# Mutational analysis of a minibinder against an ACB domain-containing protein

The target was an ACB domain-containing protein from Sar.

Target sequence: MSSKAELLLLSDEDLQKKFDEAVKTVKEGPPDPSQTNETKLTVYGLYKQATVGDNSEKAPWAVKVVAKAKWDAWMKQKGKSKNEAMAEYIVNVVKGMDV

Starting binder sequence: SKEVRKLFRKVMDIIRKIALNKFNSYDDDDDEELDNKFEKLFKKFYDKMIKKLDKKTSDRIEKKMKEIVENGEDMTPEEFFDEIEKVLDALDNQ

Predicted starting complex, target first:
Amino acid sequence: MSSKAELLLLSDEDLQKKFDEAVKTVKEGPPDPSQTNETKLTVYGLYKQATVGDNSEKAPWAVKVVAKAKWDAWMKQKGKSKNEAMAEYIVNVVKGMDV
Amino acid sequence: SKEVRKLFRKVMDIIRKIALNKFNSYDDDDDEELDNKFEKLFKKFYDKMIKKLDKKTSDRIEKKMKEIVENGEDMTPEEFFDEIEKVLDALDNQ
């Protein structure tokens, strides 16, 4: 289990590999029963910050509950570097997979 | 009335929990369909509520709801539903 600080010491290539593995686990793995809606939104926001960067999209109106929650979660990550967002994503995804 | 407000809160809370619980962190298309179903249910329940009110009261609620919708860009979903509850609470006090 790696901390955020340890992950940020990796080369860009090694960090990217770990990030891609974590993304694959989320997309292809079984649902993680330890995840709350809050942790799923955090993971989404970090994914968008890592792959797209700062949220510059117009906010959807709040009746679109999921779209607005996703937009807000991405906005909360604004200002994080790509590497920082990748490291936090990995910590959040791996944290729920402990035995 | 108090019963209408209580029912509306239950329906909105259930819809919000279902939408967020079915949230898919990696497929935005499925979430859009879910949000559209949620919006349709909201409008259906809102229309039923409005039909049970006199015209003066329903006109006041629709004006306040329009204001809430127009300001919804700056609100979280929780804030949005809290503003709707404030409108309903005001009716119980009138």
């Amino acid at each position: 289990m790696s901390s955020k600080a340890e992950l940020l010491l990796l080369s860009d290539e090694d960090l990217q590999k770990k990030f891609d593995e974590a993304v694959k686990t989320v997309k292809e793995g079984p649902p993680d029963p330890s995840q709350t809606n809050e942790t799923k939104l955090t993971v989404y926001g970090l994914y968008k910050q890592a792959t797209v960067g700062d949220n510059s999209e117009k906010a959807p109106w709040a009746v679109k509950v999921v779209a607005k929650a996703k937009w807000d979660a991405w906005m909360k990550q604004k200002g994080k570097s790509k590497n920082e967002a990748m490291a936090e994503y990995i910590v959040n995804v791996v944290k729920g997979m402990d035995v | 009335s108090k019963e209408v407000r209580k029912l509306f809160r239950k329906v909105m809370d259930i819809i919000r929990k279902i939408a967020l619980n079915k949230f898919n962190s990696y497929d935005d298309d499925d979430d859009e369909e879910l949000d559209n179903k949620f919006e349709k249910l909201f409008k259906k329940f809102y229309d039923k509520m409005i039909k049970k009110l006199d015209k003066k009261t329903s006109d006041r609620i629709e004006k306040k709801m329009k204001e809430i919708v127009e300001n919804g860009e700056d609100m979280t979903p929780e804030e949005f539903f809290d503003e709707i509850e404030k409108v309903l609470d005001a009716l119980d006090n009138q």

All structures and outcomes described here were computed predictions, and none was tested experimentally.

## Contacts with the target's lysines

Step 1 introduced D28Y and G72F into the starting binder and was predicted to destabilize the complex, so the starting design remained the baseline. Binder D28, in helix 2, had formed a salt bridge with target K70, which a neutral tyrosine could not reproduce. Binder G72, in helix 3, had only grazed target A62 and K68, possibly leaving little room for a phenyl ring. The variant could not be placed reliably on the target, and either mutation may have been responsible.

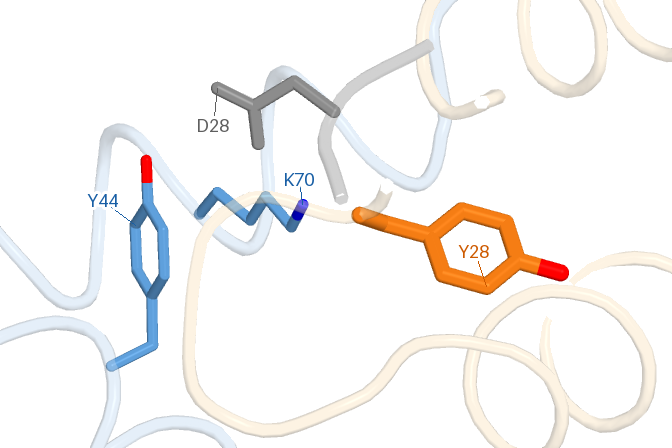
Binder mutation D28Y near target Y44 and K70, with the old side chain in gray, the new one in orange and target residues in blue. In every panel, a dashed line is a polar contact in that particular model; the description keeps to bonds found in a majority of the models.

Step 2, N21P with E73S, improved predicted binding and became the baseline. In binder helix 1, proline kept the asparagine's marginal contact with target N37 and K40. In helix 3, serine stayed at the edge of target A59 and K68 but no longer reached K58. The gains lay elsewhere: binder Y26 formed a hydrogen bond to target Y89, and binder K43 and F81 settled against target W61 and V63, respectively. This suggested an indirect adjustment of the fit.

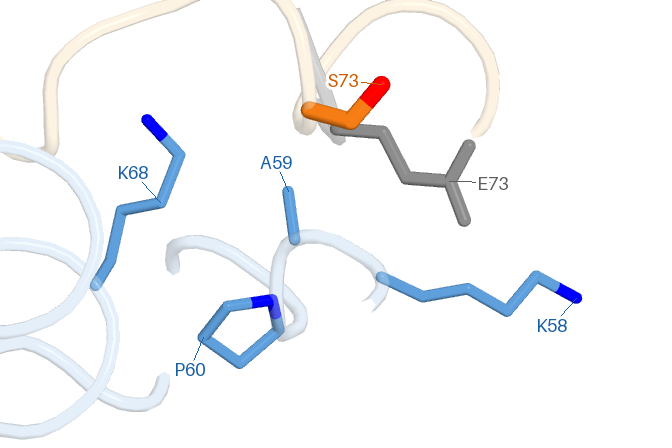
Binder mutation E73S beside target K58, A59, P60 and K68.

In step 3, N36G and M75H sharply reduced predicted binding and were discarded. Binder N36, in helix 2, had hydrogen-bonded to target K64, and the backbone of binder loop residue M75 to target K68. No dependable binding mode emerged for the variant. Glycine removed the amide side chain and may have loosened the helix, while histidine may have shifted the loop.

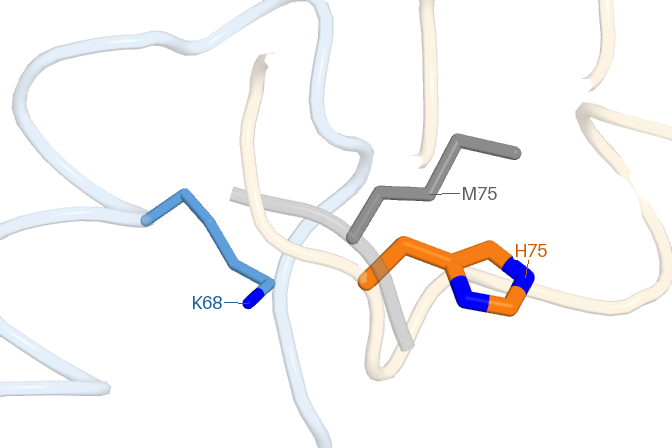
Binder mutation M75H beside target K68.

Step 4 combined E39H with P77G and was predicted to destabilize the complex strongly, leaving the baseline in place. Binder E39, in helix 2, had lain against target W61 and V63 and formed a salt bridge with K64. Binder P77, in helix 4, had rested on target V65 and K68. The new contacts were uncertain, but giving up both a complementary charge and a rigid nonpolar ring plausibly accounted for the loss.

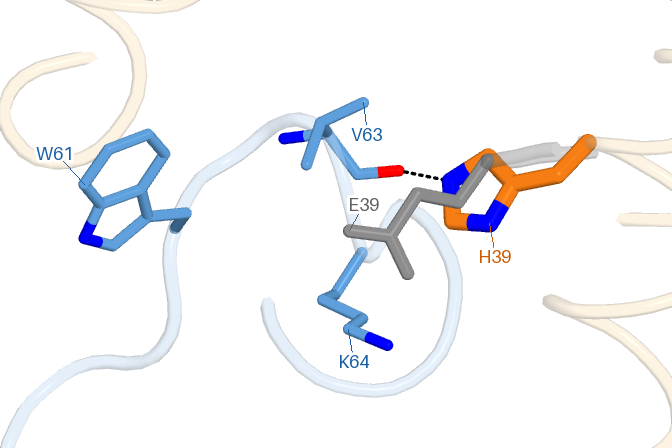
Binder mutation E39H with target W61, V63 and K64.

## Binder helix 1 and the adjoining loop

With F23N and G72I in step 5, predicted binding fell steeply, and neither was kept. Binder F23, in helix 1, had packed against target K40, L41 and V66 and made a backbone hydrogen bond to K40. A small, polar asparagine probably covered that surface poorly. Isoleucine, like phenylalanine in step 1, added bulk where binder G72 approached target A62 and K68. The variant's placement was unresolved, and the two effects could not be separated.

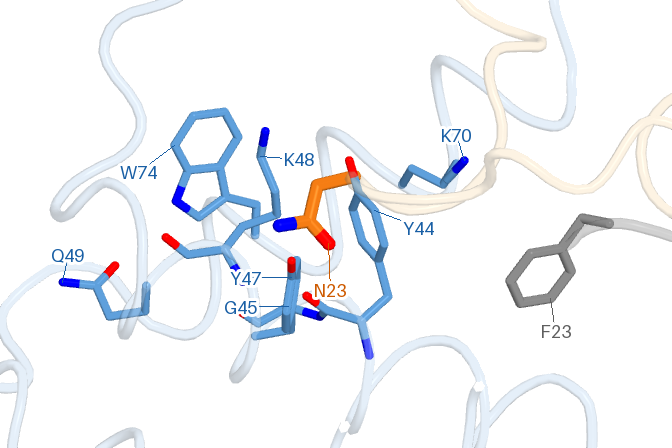
Binder mutation F23N, overlaid on the earlier design's pose, with target residues including Y44, Y47, K70 and W74.

Step 6 paired Y26L with N36Y, which reduced predicted binding and left the baseline as it was. Binder loop residue Y26 had contacted target V26, K27 and Y47 and hydrogen-bonded to Y89. Leucine was hydrophobic but offered neither the ring nor the hydroxyl. In helix 2, tyrosine may have been too large to preserve the bond from binder N36 to target K64, although the modelled complex was too uncertain to show this.

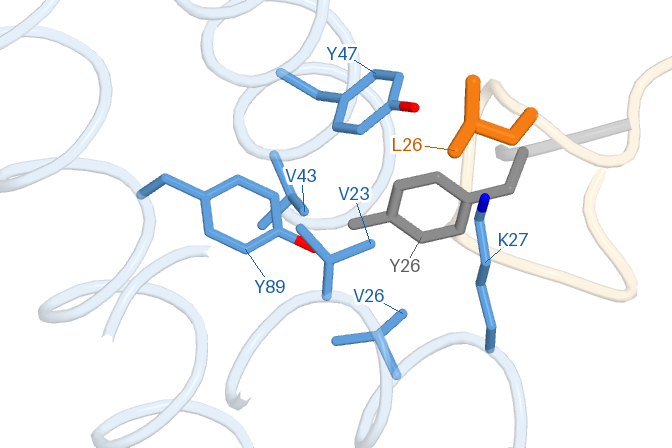
Binder mutation Y26L, superimposed on the earlier design's pose, with target residues including V26, K27, Y47 and Y89.

A19K and S73D, in step 7, were predicted to destabilize the complex greatly and were dropped. Binder A19, in helix 1, had sat against target V65, a nonpolar partner unlikely to favor a long, charged lysine. Aspartate restored a negative charge near target A59 and K68, where step 2 had removed one. The variant had no well-defined position on the target, so the contribution of each charge remained open.

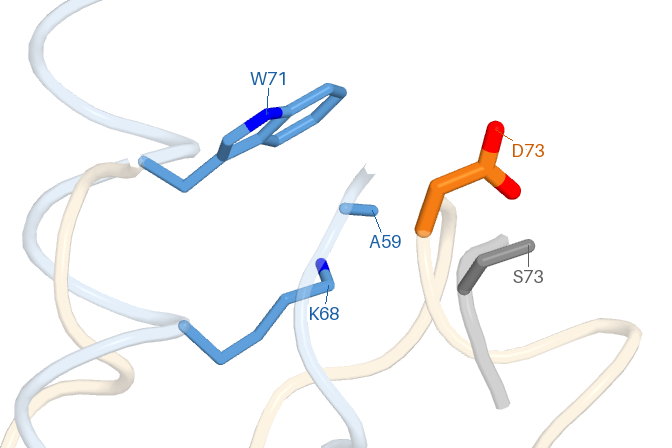
Binder mutation S73D, overlaid on the earlier design's pose, near target A59, K68 and W71.

Step 8 introduced I15V and L20R; predicted binding was much reduced, and the baseline stood. Both sites lay in binder helix 1, where I15 had brushed target V63 and V65, and L20 had packed against that same V65. No trustworthy arrangement of the two chains was obtained. Shortening one hydrophobic side chain and charging another may have left the target's valines poorly covered.

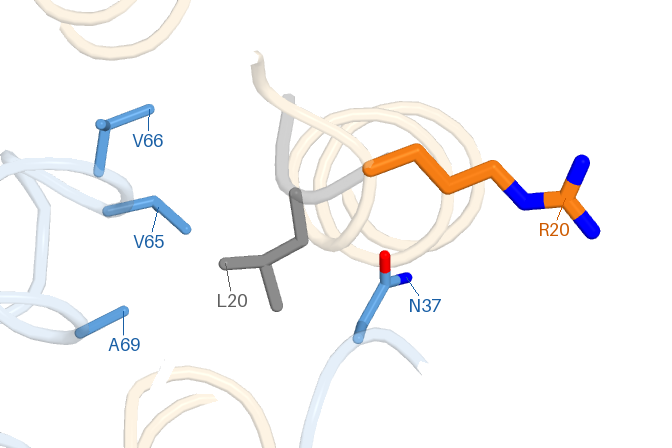
Binder mutation L20R with target N37, V65, V66 and A69.

In step 9, Y26D alone reduced predicted binding and was not retained. The binder's tyrosine had spanned target V26, K27 and Y47 while reaching Y89 with a hydrogen bond. The aspartate's contacts could not be assigned, but any attraction to target K27 apparently did not make up for the loss. Together with step 6, this suggested that the site favored a large ring with a polar tip.

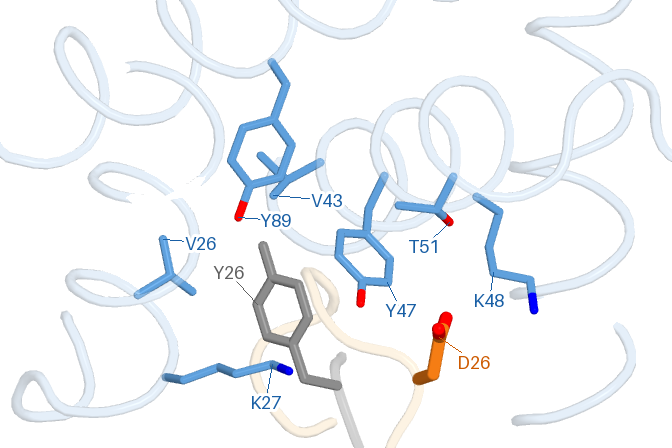
Binder mutation Y26D, placed on the earlier design's pose, with target residues including V26, K27, Y47 and Y89.

## The target's W61–A67 segment

Step 10, F42H with F81Y, was predicted to destabilize the complex and was set aside. Binder F42, in helix 2, had covered target W61 and V63, while binder F81, in helix 4, had covered target V63 and V65. Both replacements were aromatic, yet the variant could not be positioned with confidence. Their polar groups were probably costly to bury against this hydrophobic surface.

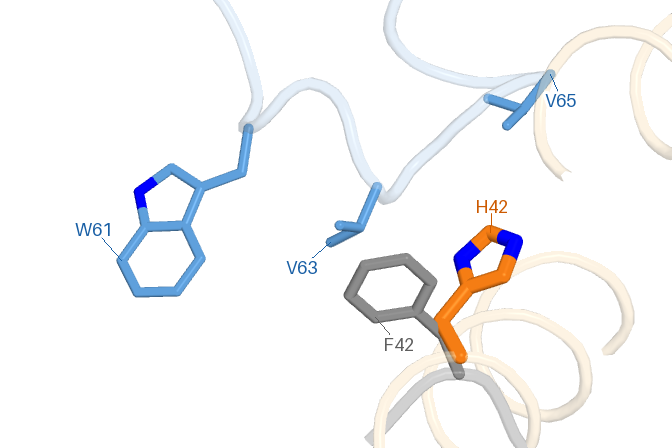
Binder mutation F42H with target W61, V63 and V65.

F23W and F81W, tested in step 11, also reduced predicted binding, and the baseline was kept. Binder F23 had fitted against target K40, L41 and V66, and binder F81 against target V63 and V65. The larger indole rings may have crowded one or both sites, or the binder's own core. The predicted geometry was too doubtful to distinguish these possibilities.

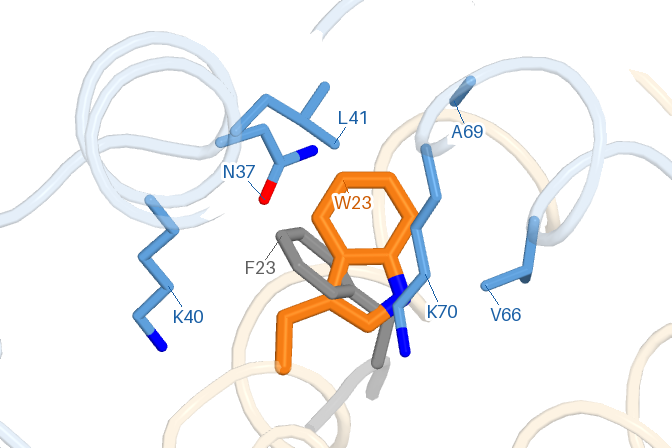
Binder mutation F23W among target N37, K40, L41, V66, A69 and K70.

Step 12 made the single mutation D35A, which severely reduced predicted binding and was rejected. Binder D35, in helix 2, had packed against target K64 and V66 and hydrogen-bonded to the backbone of V65, V66 and A67. These residues began a target helix, where exposed backbone NH groups typically favor a carboxylate. Alanine could not supply such a cap, which probably explained why the variant lacked a defined binding mode.

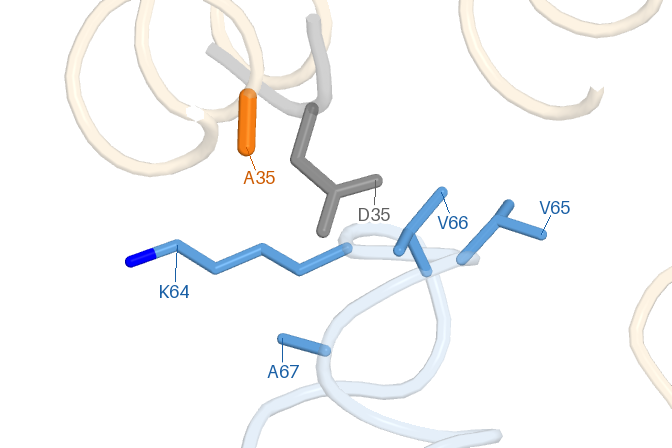
Binder mutation D35A beside target K64, V65, V66 and A67.

## The surface around target N37, K40 and V65

In step 13, N24G was predicted to stabilize the complex and entered the baseline. In the binder loop after helix 1, asparagine had only skimmed target K70, and glycine made similarly faint contact with target V26 and K40. Its neighbors changed more. Binder L20 gained packing on target N37, and binder K22 gained packing on target V66 and a backbone hydrogen bond to K70. Binder F23 lost its bond to target K40 and its packing on K40 and V66. Glycine's wider range of backbone angles may have allowed this rearrangement.

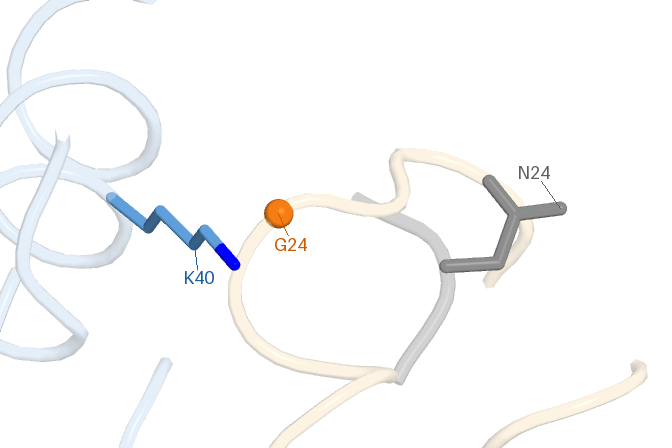
Binder mutation N24G near target K40, with the old binder superimposed on the new pose.

Step 14 added I18Y and F38L, improving predicted binding, and both were carried forward. Binder position 18, in helix 1, had no persistent target contact before or after, and leucine in helix 2 met target V65 as phenylalanine had. Elsewhere, binder I15 and E39 gained packing on target V65 and K64, respectively, and binder V69 gained a backbone hydrogen bond to target W61. Binder A19 lost its packing on target V65, as did binder L20 on target N37. The helices may have reseated around the valine, but neither mutation could be credited alone.

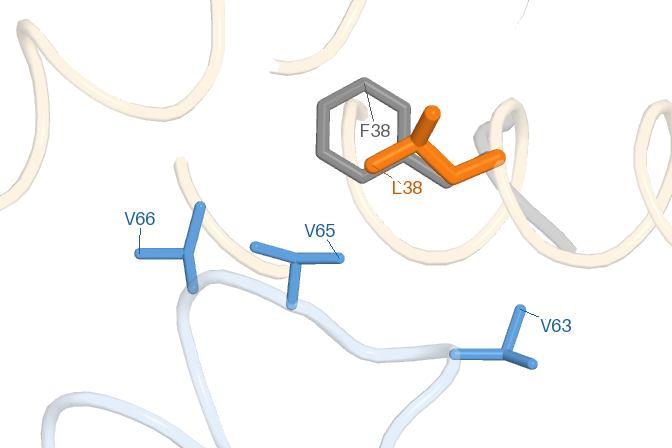
Binder mutation F38L with target V63, V65 and V66.

L20F and F45M, in step 15, were predicted to destabilize the complex substantially and were not adopted. Binder L20 by then made only glancing contact with target N37, whereas phenylalanine packed against target N37, K40, L41 and V66, with backbone hydrogen bonds to N37 and K40. Binder Y18 also engaged target N37 and V66, while position 45, in binder helix 2, stayed off the interface. However, binder K22 lost its contacts with target V66 and K70, and binder F23 lost target N37. These losses, or altered packing within the binder, may have outweighed the gains, but the contacts alone did not explain so large a decline.

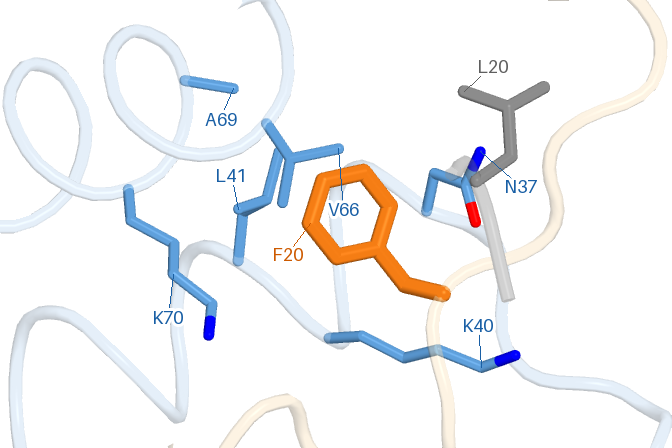
Binder mutation L20F among target N37, K40, L41, V66, A69 and K70.

## Packing around target V63 and V66

Step 16 combined D35E with F80Q; predicted binding dropped sharply, and the baseline was retained. Glutamate kept the charge of binder D35, but its extra methylene may have misaligned the carboxylate with the backbone of target V65, V66 and A67. Glutamine removed the ring of binder F80, in helix 4, which had lain over target W61, A62 and V63. With two mutations and no reliable model of the complex, the step did not establish whether glutamate alone was tolerated.

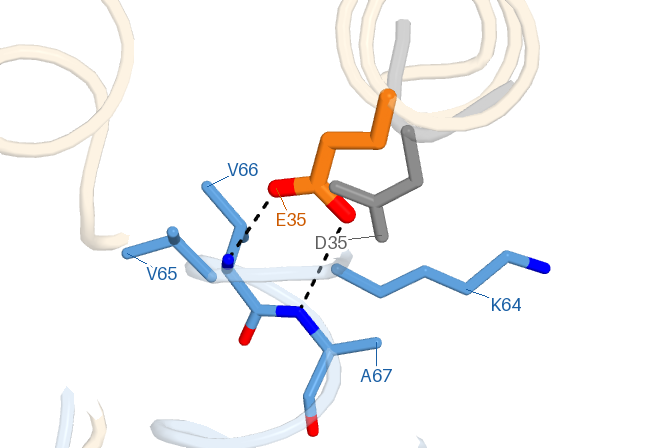
Binder mutation D35E beside target K64, V65, V66 and A67.

In step 17, K22L and E70D left predicted binding essentially unchanged and were not carried forward. Like the lysine it replaced in binder helix 1, leucine packed against target V66 and made a backbone hydrogen bond to K70, suggesting that these contacts did not need a positive charge. Binder position 70, in helix 3, made no lasting target contact with either acid. Binder F23 gained packing on target V65, while binder F80 lost it on target W61.

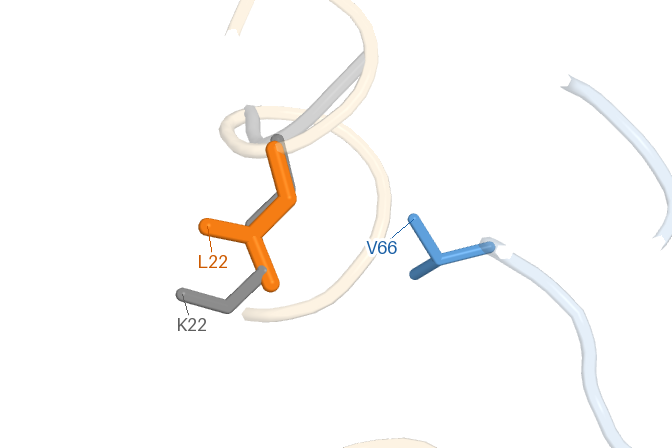
Binder mutation K22L beside target V66.

F42Q, alone in step 18, was predicted to destabilize the complex strongly and was discarded. The ring of binder F42 had rested against target W61 and V63, and without it no convincing binding mode remained. A flexible, polar glutamine was probably a poor partner for these side chains. The result agreed with the histidine variant in step 10, and here the loss could be assigned to this position.

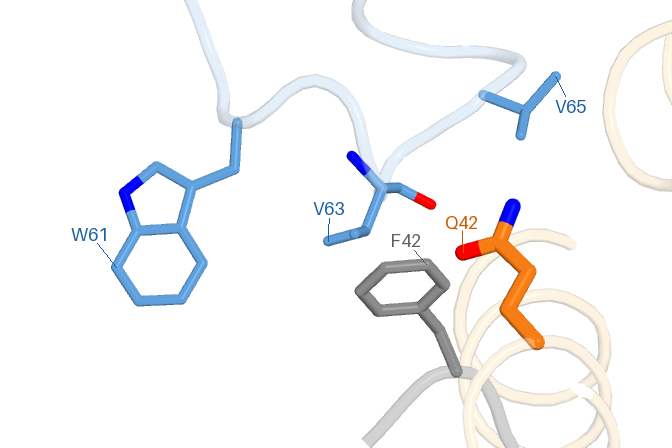
Binder mutation F42Q with target W61, V63 and V65.

## The resulting interface

The best design was the baseline established in step 14, carrying I18Y, N21P, N24G, F38L and E73S. Its predicted binding was greatly improved over the start, and its interface was modelled with confidence.

Final binder sequence: SKEVRKLFRKVMDIIRKYALPKFGSYDDDDDEELDNKLEKLFKKFYDKMIKKLDKKTSDRIEKKMKEIVENGSDMTPEEFFDEIEKVLDALDNQ

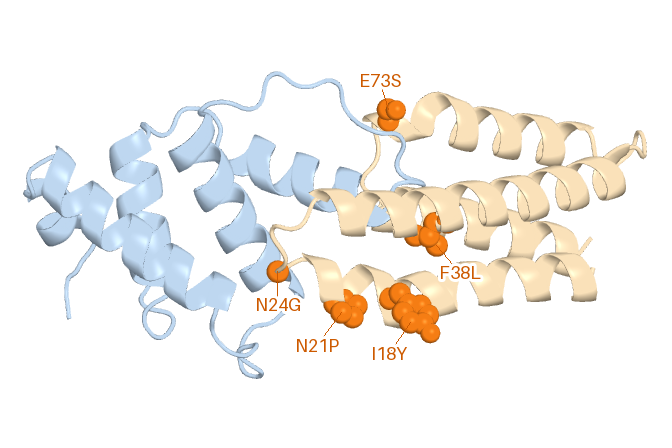
The whole final complex, with the target in pale blue, the binder in pale orange and side chains that differ from the start as orange spheres.

## What the predictions favored

The clearest preferences came from single mutations. The predictions favored aspartate at binder position 35 to cap the target helix at V65–A67, phenylalanine at binder position 42 to cover target W61 and V63, and tyrosine at binder position 26 to lie against target V26, K27, Y44 and Y47 and bond to Y89. They also favored glycine over asparagine at binder position 24.

Support for other positions came from contacts and paired mutations and was less specific. Nonpolar binder residues I15, L38, P77, F80 and F81 surrounded the target's W61–V65 stretch, and binder F23 covered target N37, L41, V66 and A69. Acidic or polar partners suited the target's lysines: binder N36 and E39 met target K64, and binder D31 met target K70. Backbone hydrogen bonds from binder K22, S25, V69, G72 and M75 completed the interface, with leucine tolerated at position 22.

The predictions disfavored variants that put polar or charged groups against the target's valines, enlarged binder L20, F23, G72 or F81, or removed partners of the target's lysines, although most of these changes were tested in pairs. Predicted binding improved when the main anchors were preserved and the residues around them were adjusted.